Designing a nanobody against an IDEAL domain

The surface covered by this nanobody consists of helices and a short connecting loop, with charged side chains lying beside aliphatic and aromatic ones. It belongs to an IDEAL domain-containing protein from Alicyclobacillus. All structures and binding effects described here are computed, and none has been measured.

Target sequence: MMENTSKQQPTRPPFTPGELSQMADQVVHQAVTSWYRDWLRSQIDEALDARDKVRFHELADEWNQRYAR

Starting nanobody: QVQLQESGGGTVQPGGSLKLSCSAAPEIAGSIEDMGWFRQAPGQEREFVAGIRRSRGRTYYADSVKGRFTISRDNAMNAVYLQMNSVKAEDTAVYYCAANKLIVWLDDESGYDYWGQGTQVTVSS

The predicted pose of the binder on its target:
Amino acid sequence: MMENTSKQQPTRPPFTPGELSQMADQVVHQAVTSWYRDWLRSQIDEALDARDKVRFHELADEWNQRYAR
Amino acid sequence: QVQLQESGGGTVQPGGSLKLSCSAAPEIAGSIEDMGWFRQAPGQEREFVAGIRRSRGRTYYADSVKGRFTISRDNAMNAVYLQMNSVKAEDTAVYYCAANKLIVWLDDESGYDYWGQGTQVTVSS
Repeated sequence: MMENTSKQQPTRPPFTPGELSQMADQVVHQAVTSWYRDWLRSQIDEALDARDKVRFHELADEWNQRYAR
Repeated sequence: QVQLQESGGGTVQPGGSLKLSCSAAPEIAGSIEDMGWFRQAPGQEREFVAGIRRSRGRTYYADSVKGRFTISRDNAMNAVYLQMNSVKAEDTAVYYCAANKLIVWLDDESGYDYWGQGTQVTVSS
């Protein structure tokens, strides 16, 4: 069972191996950084909604260490 | 106070509306993550009213004001506002603006490092 939901367009010359590697690294780094920040924020807000003060402070400490100025 | 300054307090009739404002001094304004409003009536402990987080504008309200008060924030102006609607006699208090550079448990006053001097709101018939 193999499914490809994206439609392929006419092929174009591929990037060089070095260019492709750099683009992939940047995309992955940006996606992981953005995903983790958003995930952590959502977990903090969920802990607040649940009145889970212990979990909230654990998550908030990590946020403050990574993203606070 | 040079760090937080409240304004907008005064006398309002029951059922009326009033809007409070709080500005953070430029020296701290860009680093403030959480802001909130607390109030203290005579002979009472200071209590949480509303809080708001910088990013995505997450808000939180005390049950006693939910549906009547709205907190909002203007990050460009480094200001927080409290729109008070349908006010009641029990809303009479000194209202304090509070802020912190770090994420805080929004209704826990011990987490806020910066406080304003307070502005009096009096609800009288």

Residues are numbered sequentially along each chain, without an antibody numbering scheme. Every substitution is in the binder, and each round is compared with the baseline, the best design up to that point. The starting nanobody has no reliably modelled position on the target.

Round 1 makes R56S in CDR2, and predicted affinity increases. The binder now settles into a defined pose, with S56 lying against the target's R41 and hydrogen bonding to its D45. A small hydroxyl side chain plausibly fits here better than a long, positive one beside another arginine. R56S enters the baseline.

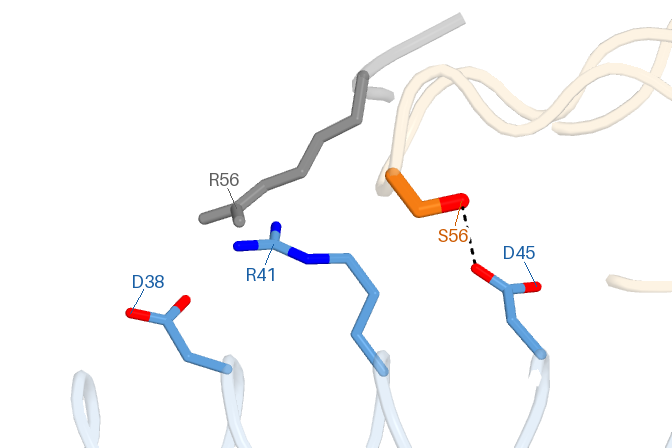
R56S near target D38, R41 and D45, with the old side chain in gray, the new one in orange and target residues in blue. Each close-up shows one of several predicted models, with close polar atoms joined by dashes; the text follows the consensus of the predictions, so the two can differ.

Round 2 tries L102P in CDR3, which is computed to be unfavorable. The leucine rests against the target's N64, whereas the proline variant cannot be placed with confidence. Proline shortens the side chain and restricts the backbone, and either could disturb the loop.

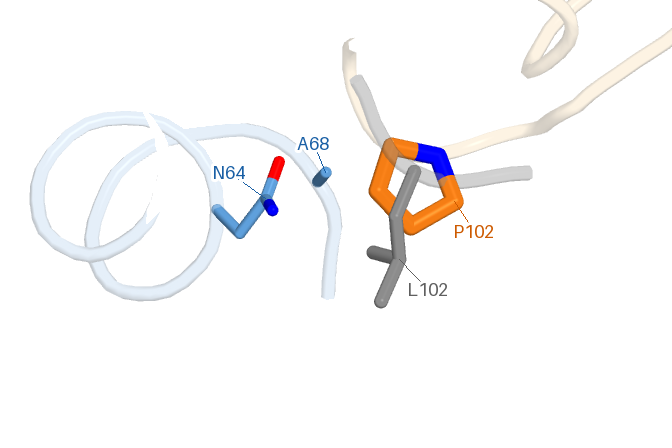
L102P beside target N64 and A68.

Round 3 combines S55R, S56R and L102F, and the result is expected to be a weaker binder. In the baseline, the binder's S55 touches target W63 and makes a backbone hydrogen bond with target R41. The variant has no dependable pose. Undoing round 1 is a likely contributor, although the three effects cannot be separated.

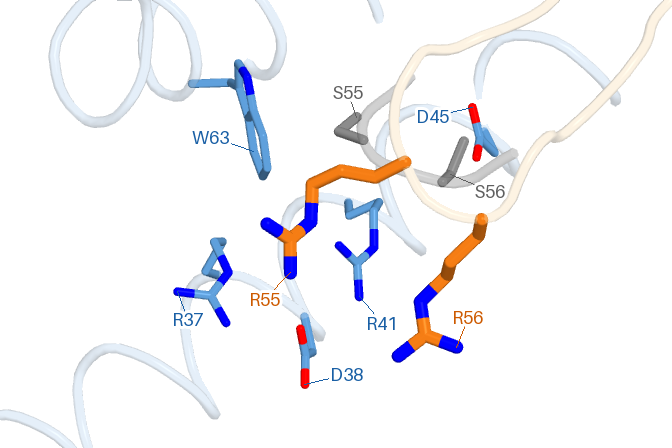
S55R and S56R laid onto the earlier design's pose, near target R37, D38, R41, D45 and W63.

With L102V in round 4, predicted affinity decreases. Valine keeps the hydrophobic character, yet the pose again becomes uncertain. Together with the proline result, this suggests that leucine's reach toward target N64, or its shape, matters.

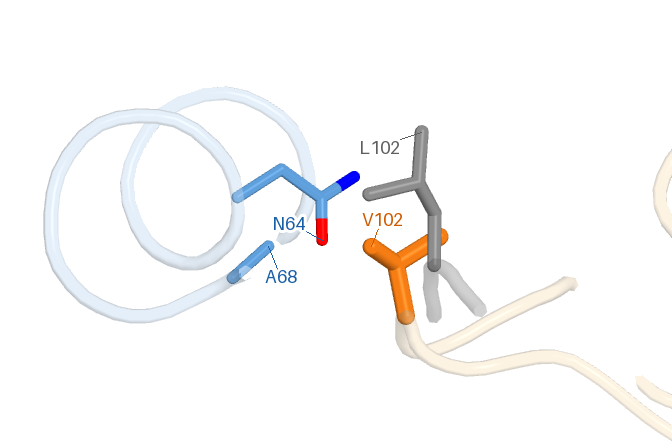
L102V with target N64 and A68.

Round 5 introduces R53E, S55V and W105F, a set expected to hurt binding. No clear pose remains. The binder's R53 had formed a salt bridge with target D45, which glutamate would repel. Its W105 had spread across target L48, R51, D52, K53 and F56, an area that phenylalanine's smaller ring may cover poorly. Any of the three substitutions could be responsible.

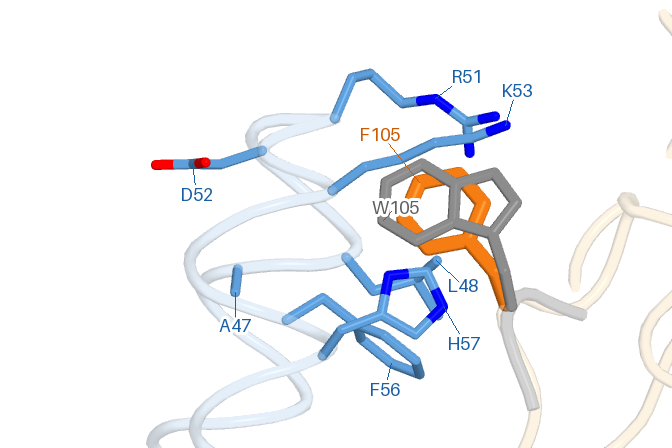
W105F among target L48, R51, D52, K53 and F56.

D107N, in round 6, is computed to be unfavorable. The CDR3 aspartate forms a salt bridge with R51 in the target's loop. Asparagine is nearly the same size but neutral, so the loss of a defined pose points to the importance of the charge.

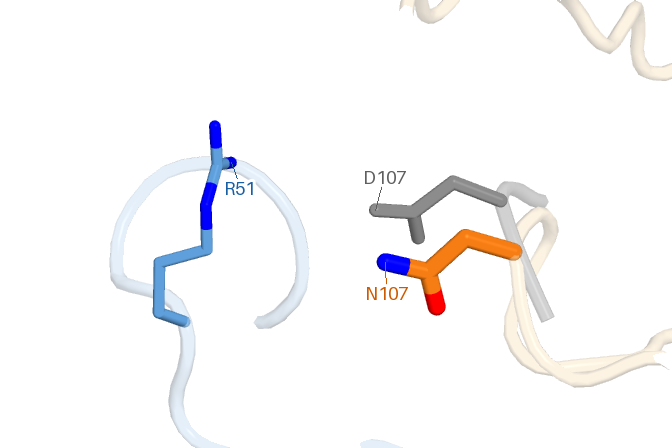
D107N next to target R51.

Round 7 makes I103V in CDR3, and predicted affinity is essentially unchanged. Valine no longer reaches the target's I44, but it keeps the packing against F56, A60 and W63 and the backbone hydrogen bond with N64. The missing methyl group appears to matter little. The baseline retains isoleucine.

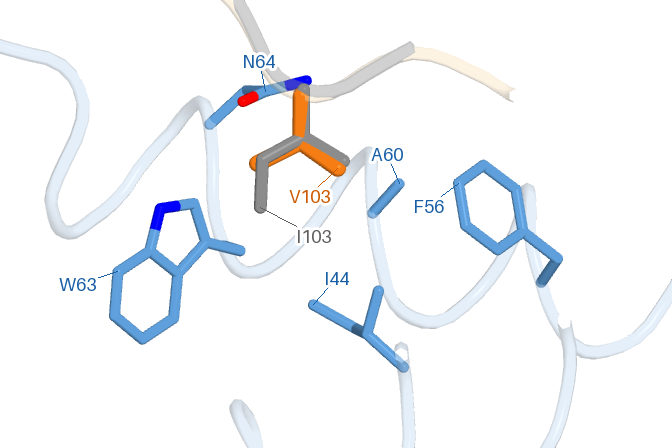
I103V amid target I44, F56, A60, W63 and N64.

Round 8 tests S55Y, giving what is expected to be a weaker binder. The serine's contacts with target R41 and W63 give way to an unresolved pose. The large ring may be hard to accommodate in this baseline, though no contacts are available to confirm that.

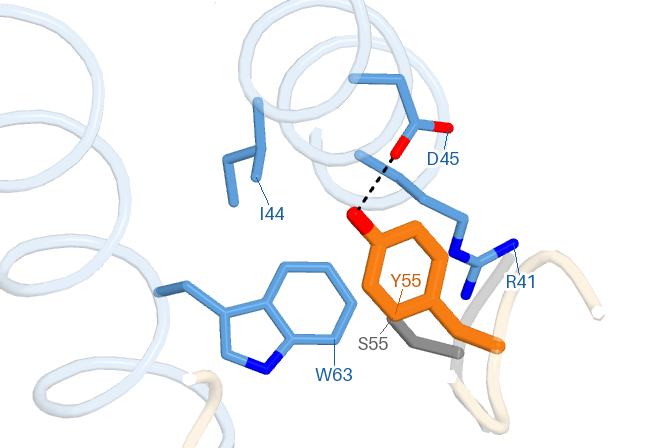
S55Y near target R41, I44, D45 and W63.

In round 9, L106I in CDR3 increases predicted affinity. Both isomers pack against target L48, and the contact changes occur in CDR2. The binder's R58 gains a salt bridge with target D45 and its Y60 meets target L48, while hydrogen bonds from S56 to target D45 and from Y60 to target R51 disappear. Isoleucine's branching may shift how the loops sit. L106I is carried forward.

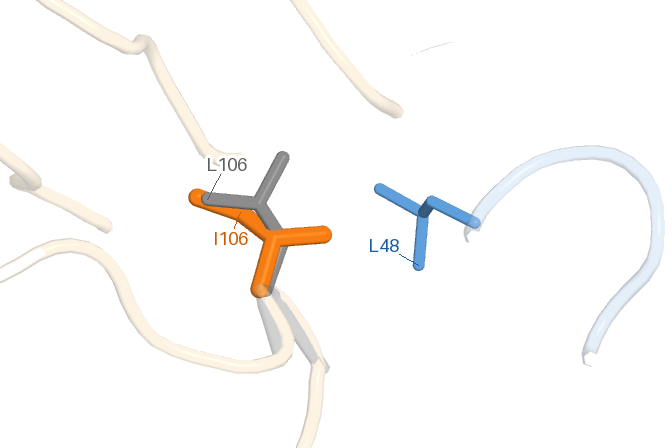
L106I against target L48.

Round 10 brings together S55Y, V104Y and D107E, and the combination is computed to be favorable. The binder's Y55 lies against target R41, where the serine had been touching W63. Y104 packs against target H57, whereas valine only grazed F56, and E107 preserves the salt bridge with target R51. The binder's S56 regains its hydrogen bond to target D45, while R58 trades its salt bridge with that residue for a hydrogen bond to its backbone and contact with target D49.

All three substitutions join the baseline. Since S55Y alone was predicted to hurt in round 8, its effect may depend on the surrounding sequence, or its companions may outweigh it.

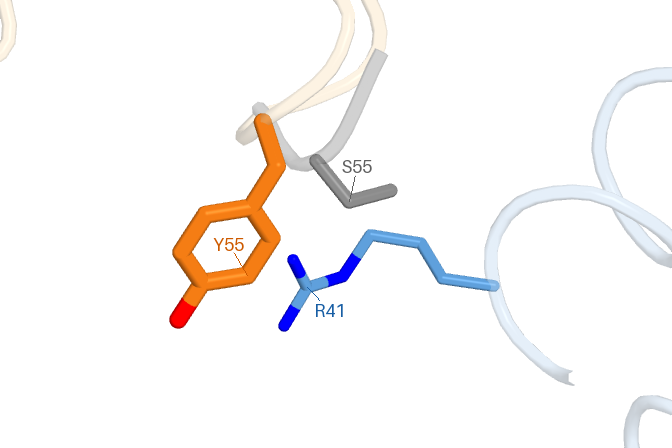
S55Y beside target R41, with the old binder laid onto the new pose.

Round 11 makes R53I, Y60T and E107Q, and predicted affinity decreases sharply. The salt bridges from the binder's R53 to target D45 and from E107 to target R51 are gone. Threonine only brushes target L48, where tyrosine had packed against L48 and D49 and hydrogen bonded to D49. New salt bridges, from binder D34 to target R41 and binder D108 to target K53, evidently do not compensate.

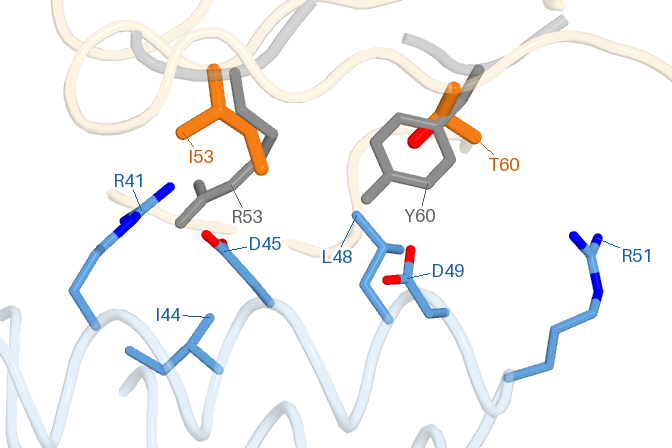
R53I and Y60T near target R41, D45, L48, D49 and R51.

R58S, in round 12, is expected to hurt binding badly. The arginine lies along target D45 and D49, hydrogen bonding to the backbone of the first and forming a salt bridge with the second. Serine scarcely reaches D49. Binder E33 and D34 pick up salt bridges with target R41, but binder R53 comes close to that same positive charge, and Y104 leaves target H57. This acidic stretch seems to need a long, basic partner.

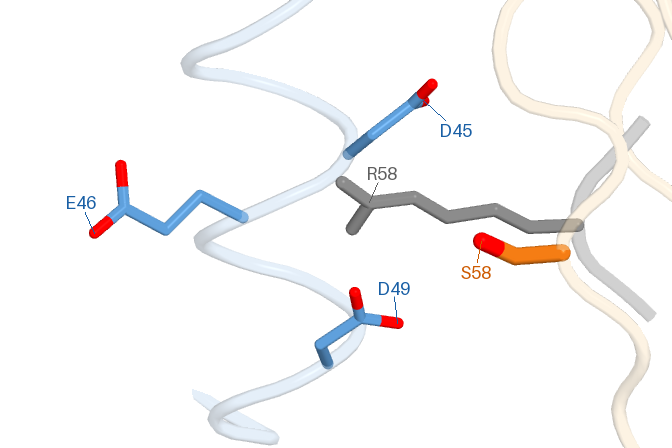
R58S facing target D45, E46 and D49.

Round 13 combines S56R, I103P and Y104G into what is expected to be a much weaker binder. It has no trustworthy pose. The set removes the serine hydroxyl that bonded to target D45 and the ring that met target H57. Proline also lacks a backbone NH, which could break the hydrogen bond from position 103 to target N64.

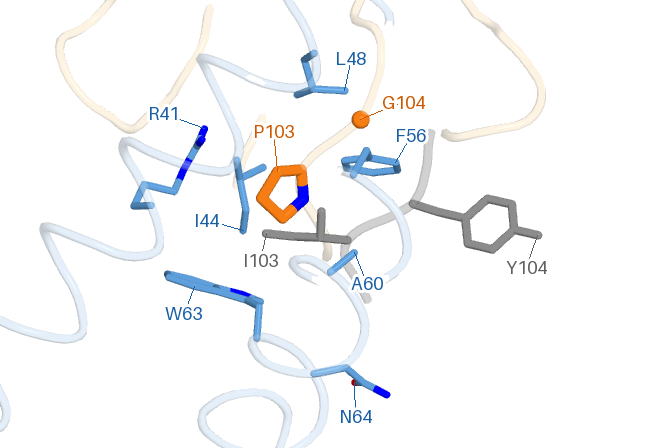
I103P and Y104G near target I44, F56, A60, W63 and N64.

Round 14 tries Y104L, which is computed to be strongly unfavorable. Leucine loses the contact with target H57 and makes only glancing contact with F56. In CDR2, S56 and R58 lose their hydrogen bonds to target D45, and Y60 no longer packs against target D49. The tyrosine may therefore help position the binder as a whole.

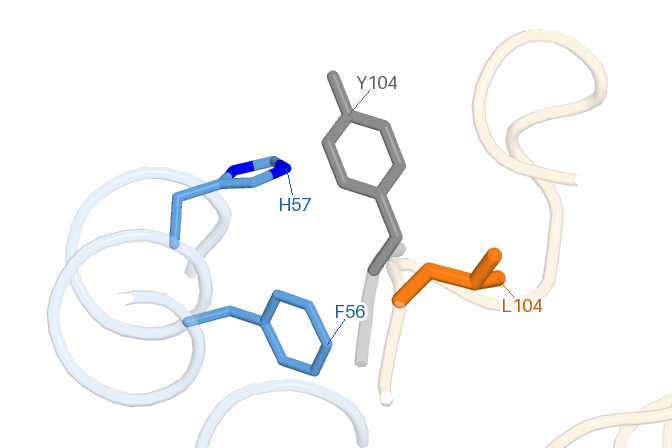
Y104L with target F56 and H57.

In round 15, R54W, K101T and I103Q together increase predicted affinity. Positions 54 and 101 have no lasting target contact before or after. Glutamine 103 loses target F56 but keeps I44, A60, W63 and the backbone hydrogen bond with N64. In CDR1, E33 gains a salt bridge with target R41 and contact with W63, while G30 loses a backbone hydrogen bond with target R69. The binder's Y104 also leaves target H57, so that contact appears dispensable here. The gain cannot be assigned to one substitution, and all three are kept.

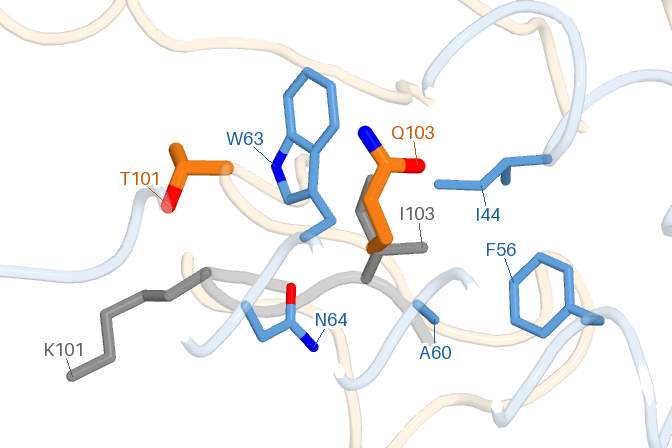
I103Q and K101T, shown with target I44, F56, A60, W63 and N64.

Round 16 makes R58E, Y60K and Y104W, with a large decrease in predicted affinity. The binder can no longer be placed reliably. Glutamate 58 would face the like charges of target D45 and D49, lysine gives up the ring that covered target L48, and tryptophan adds bulk where tyrosine just skimmed target F56 and N64. The charge reversal is a reasonable suspect, given round 12.

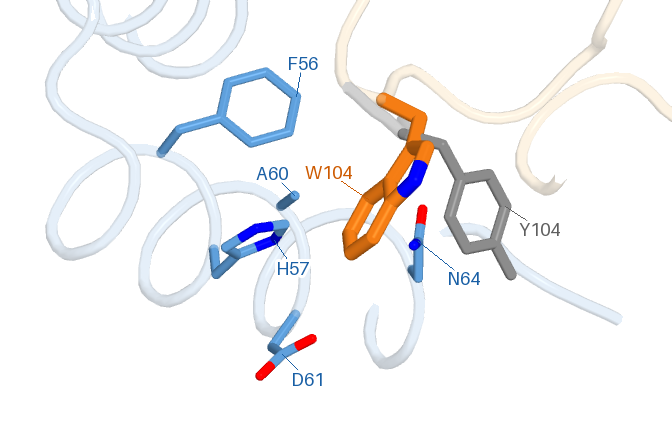
Y104W laid onto the earlier design's pose, near target F56, H57, A60, D61 and N64.

Round 17 introduces Y55R, Q103V and E107D, which are expected to hurt considerably. Arginine 55 sits near the positive R37 and R41 of the target. Valine restores contact with target F56, and aspartate still pairs with target R51. Elsewhere, binder E33 loses its salt bridge with target R41, and binder R53 loses contact with target L48.

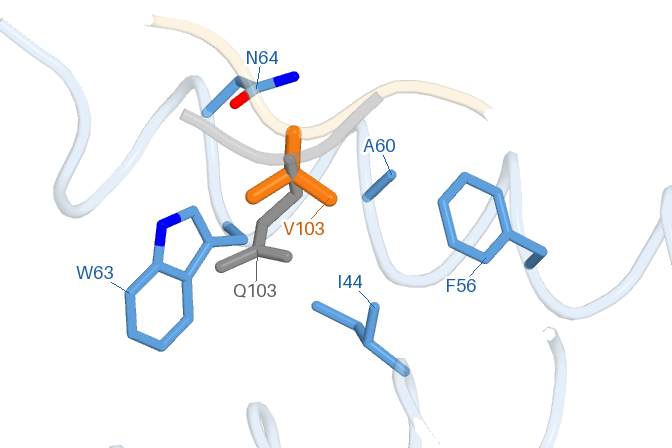
Q103V among target I44, F56, A60, W63 and N64.

Round 18 makes Y55R alone, and predicted affinity stays about level. Arginine packs against target R41 as tyrosine did, despite the like charge. That repulsion alone is thus unlikely to explain round 17, which probably involved the other substitutions or their combination. The baseline keeps tyrosine.

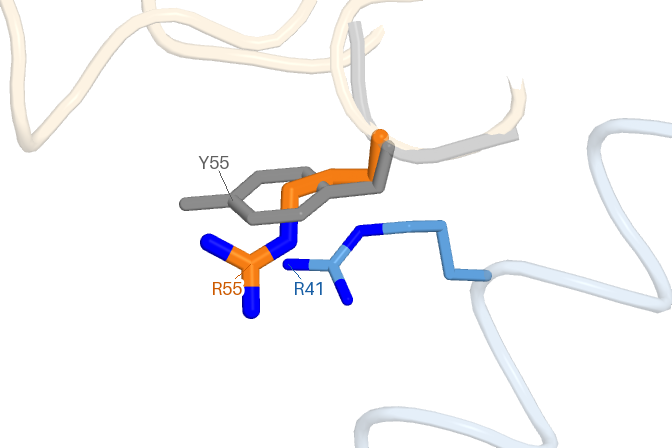
Y55R alongside target R41.

The best design is the one from round 15, carrying R54W, S55Y, R56S, K101T, I103Q, V104Y, L106I and D107E. It is expected to be a far stronger binder than the starting nanobody, although its modelled interface is only moderately certain.

Final nanobody: QVQLQESGGGTVQPGGSLKLSCSAAPEIAGSIEDMGWFRQAPGQEREFVAGIRWYSGRTYYADSVKGRFTISRDNAMNAVYLQMNSVKAEDTAVYYCAANTLQYWIEDESGYDYWGQGTQVTVSS

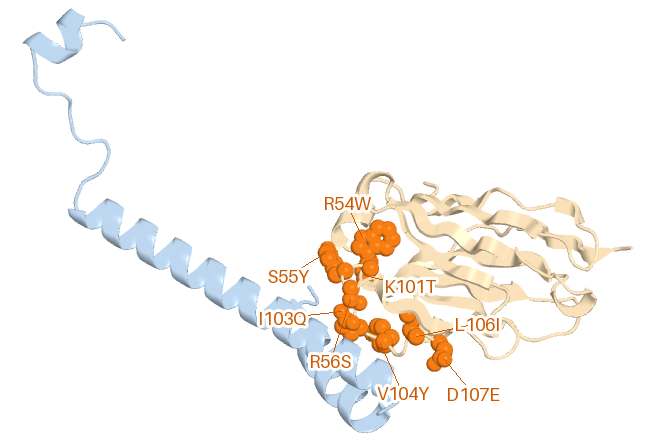
The whole final complex, with the target in pale blue, the binder in pale orange and side chains that differ from the start as orange spheres.

Against this target, the predictions favor matched charges around a hydrophobic center. The target's D45 and D49 are best met by arginines at binder positions 53 and 58, supported by a small serine at 56 and tyrosine at 60. The target's R51 calls for an acid at binder position 107, and its R41 pairs with binder E33 while accepting tyrosine or arginine at 55.

In the center, binder W105 and I106 cover target L48, with the tryptophan extending to F56. Binder position 103 packs against target A60 and W63 and keeps a backbone hydrogen bond with N64, whether it holds isoleucine, valine or glutamine. Leucine is favored at 102, and tyrosine over leucine at 104.

The predictions argue against restoring arginine at 56, shortening R58, neutralizing 107, or replacing L102 with valine or proline. Changes to R53, Y60 and W105, and proline at 103, also warrant caution, though they were tried only alongside other substitutions.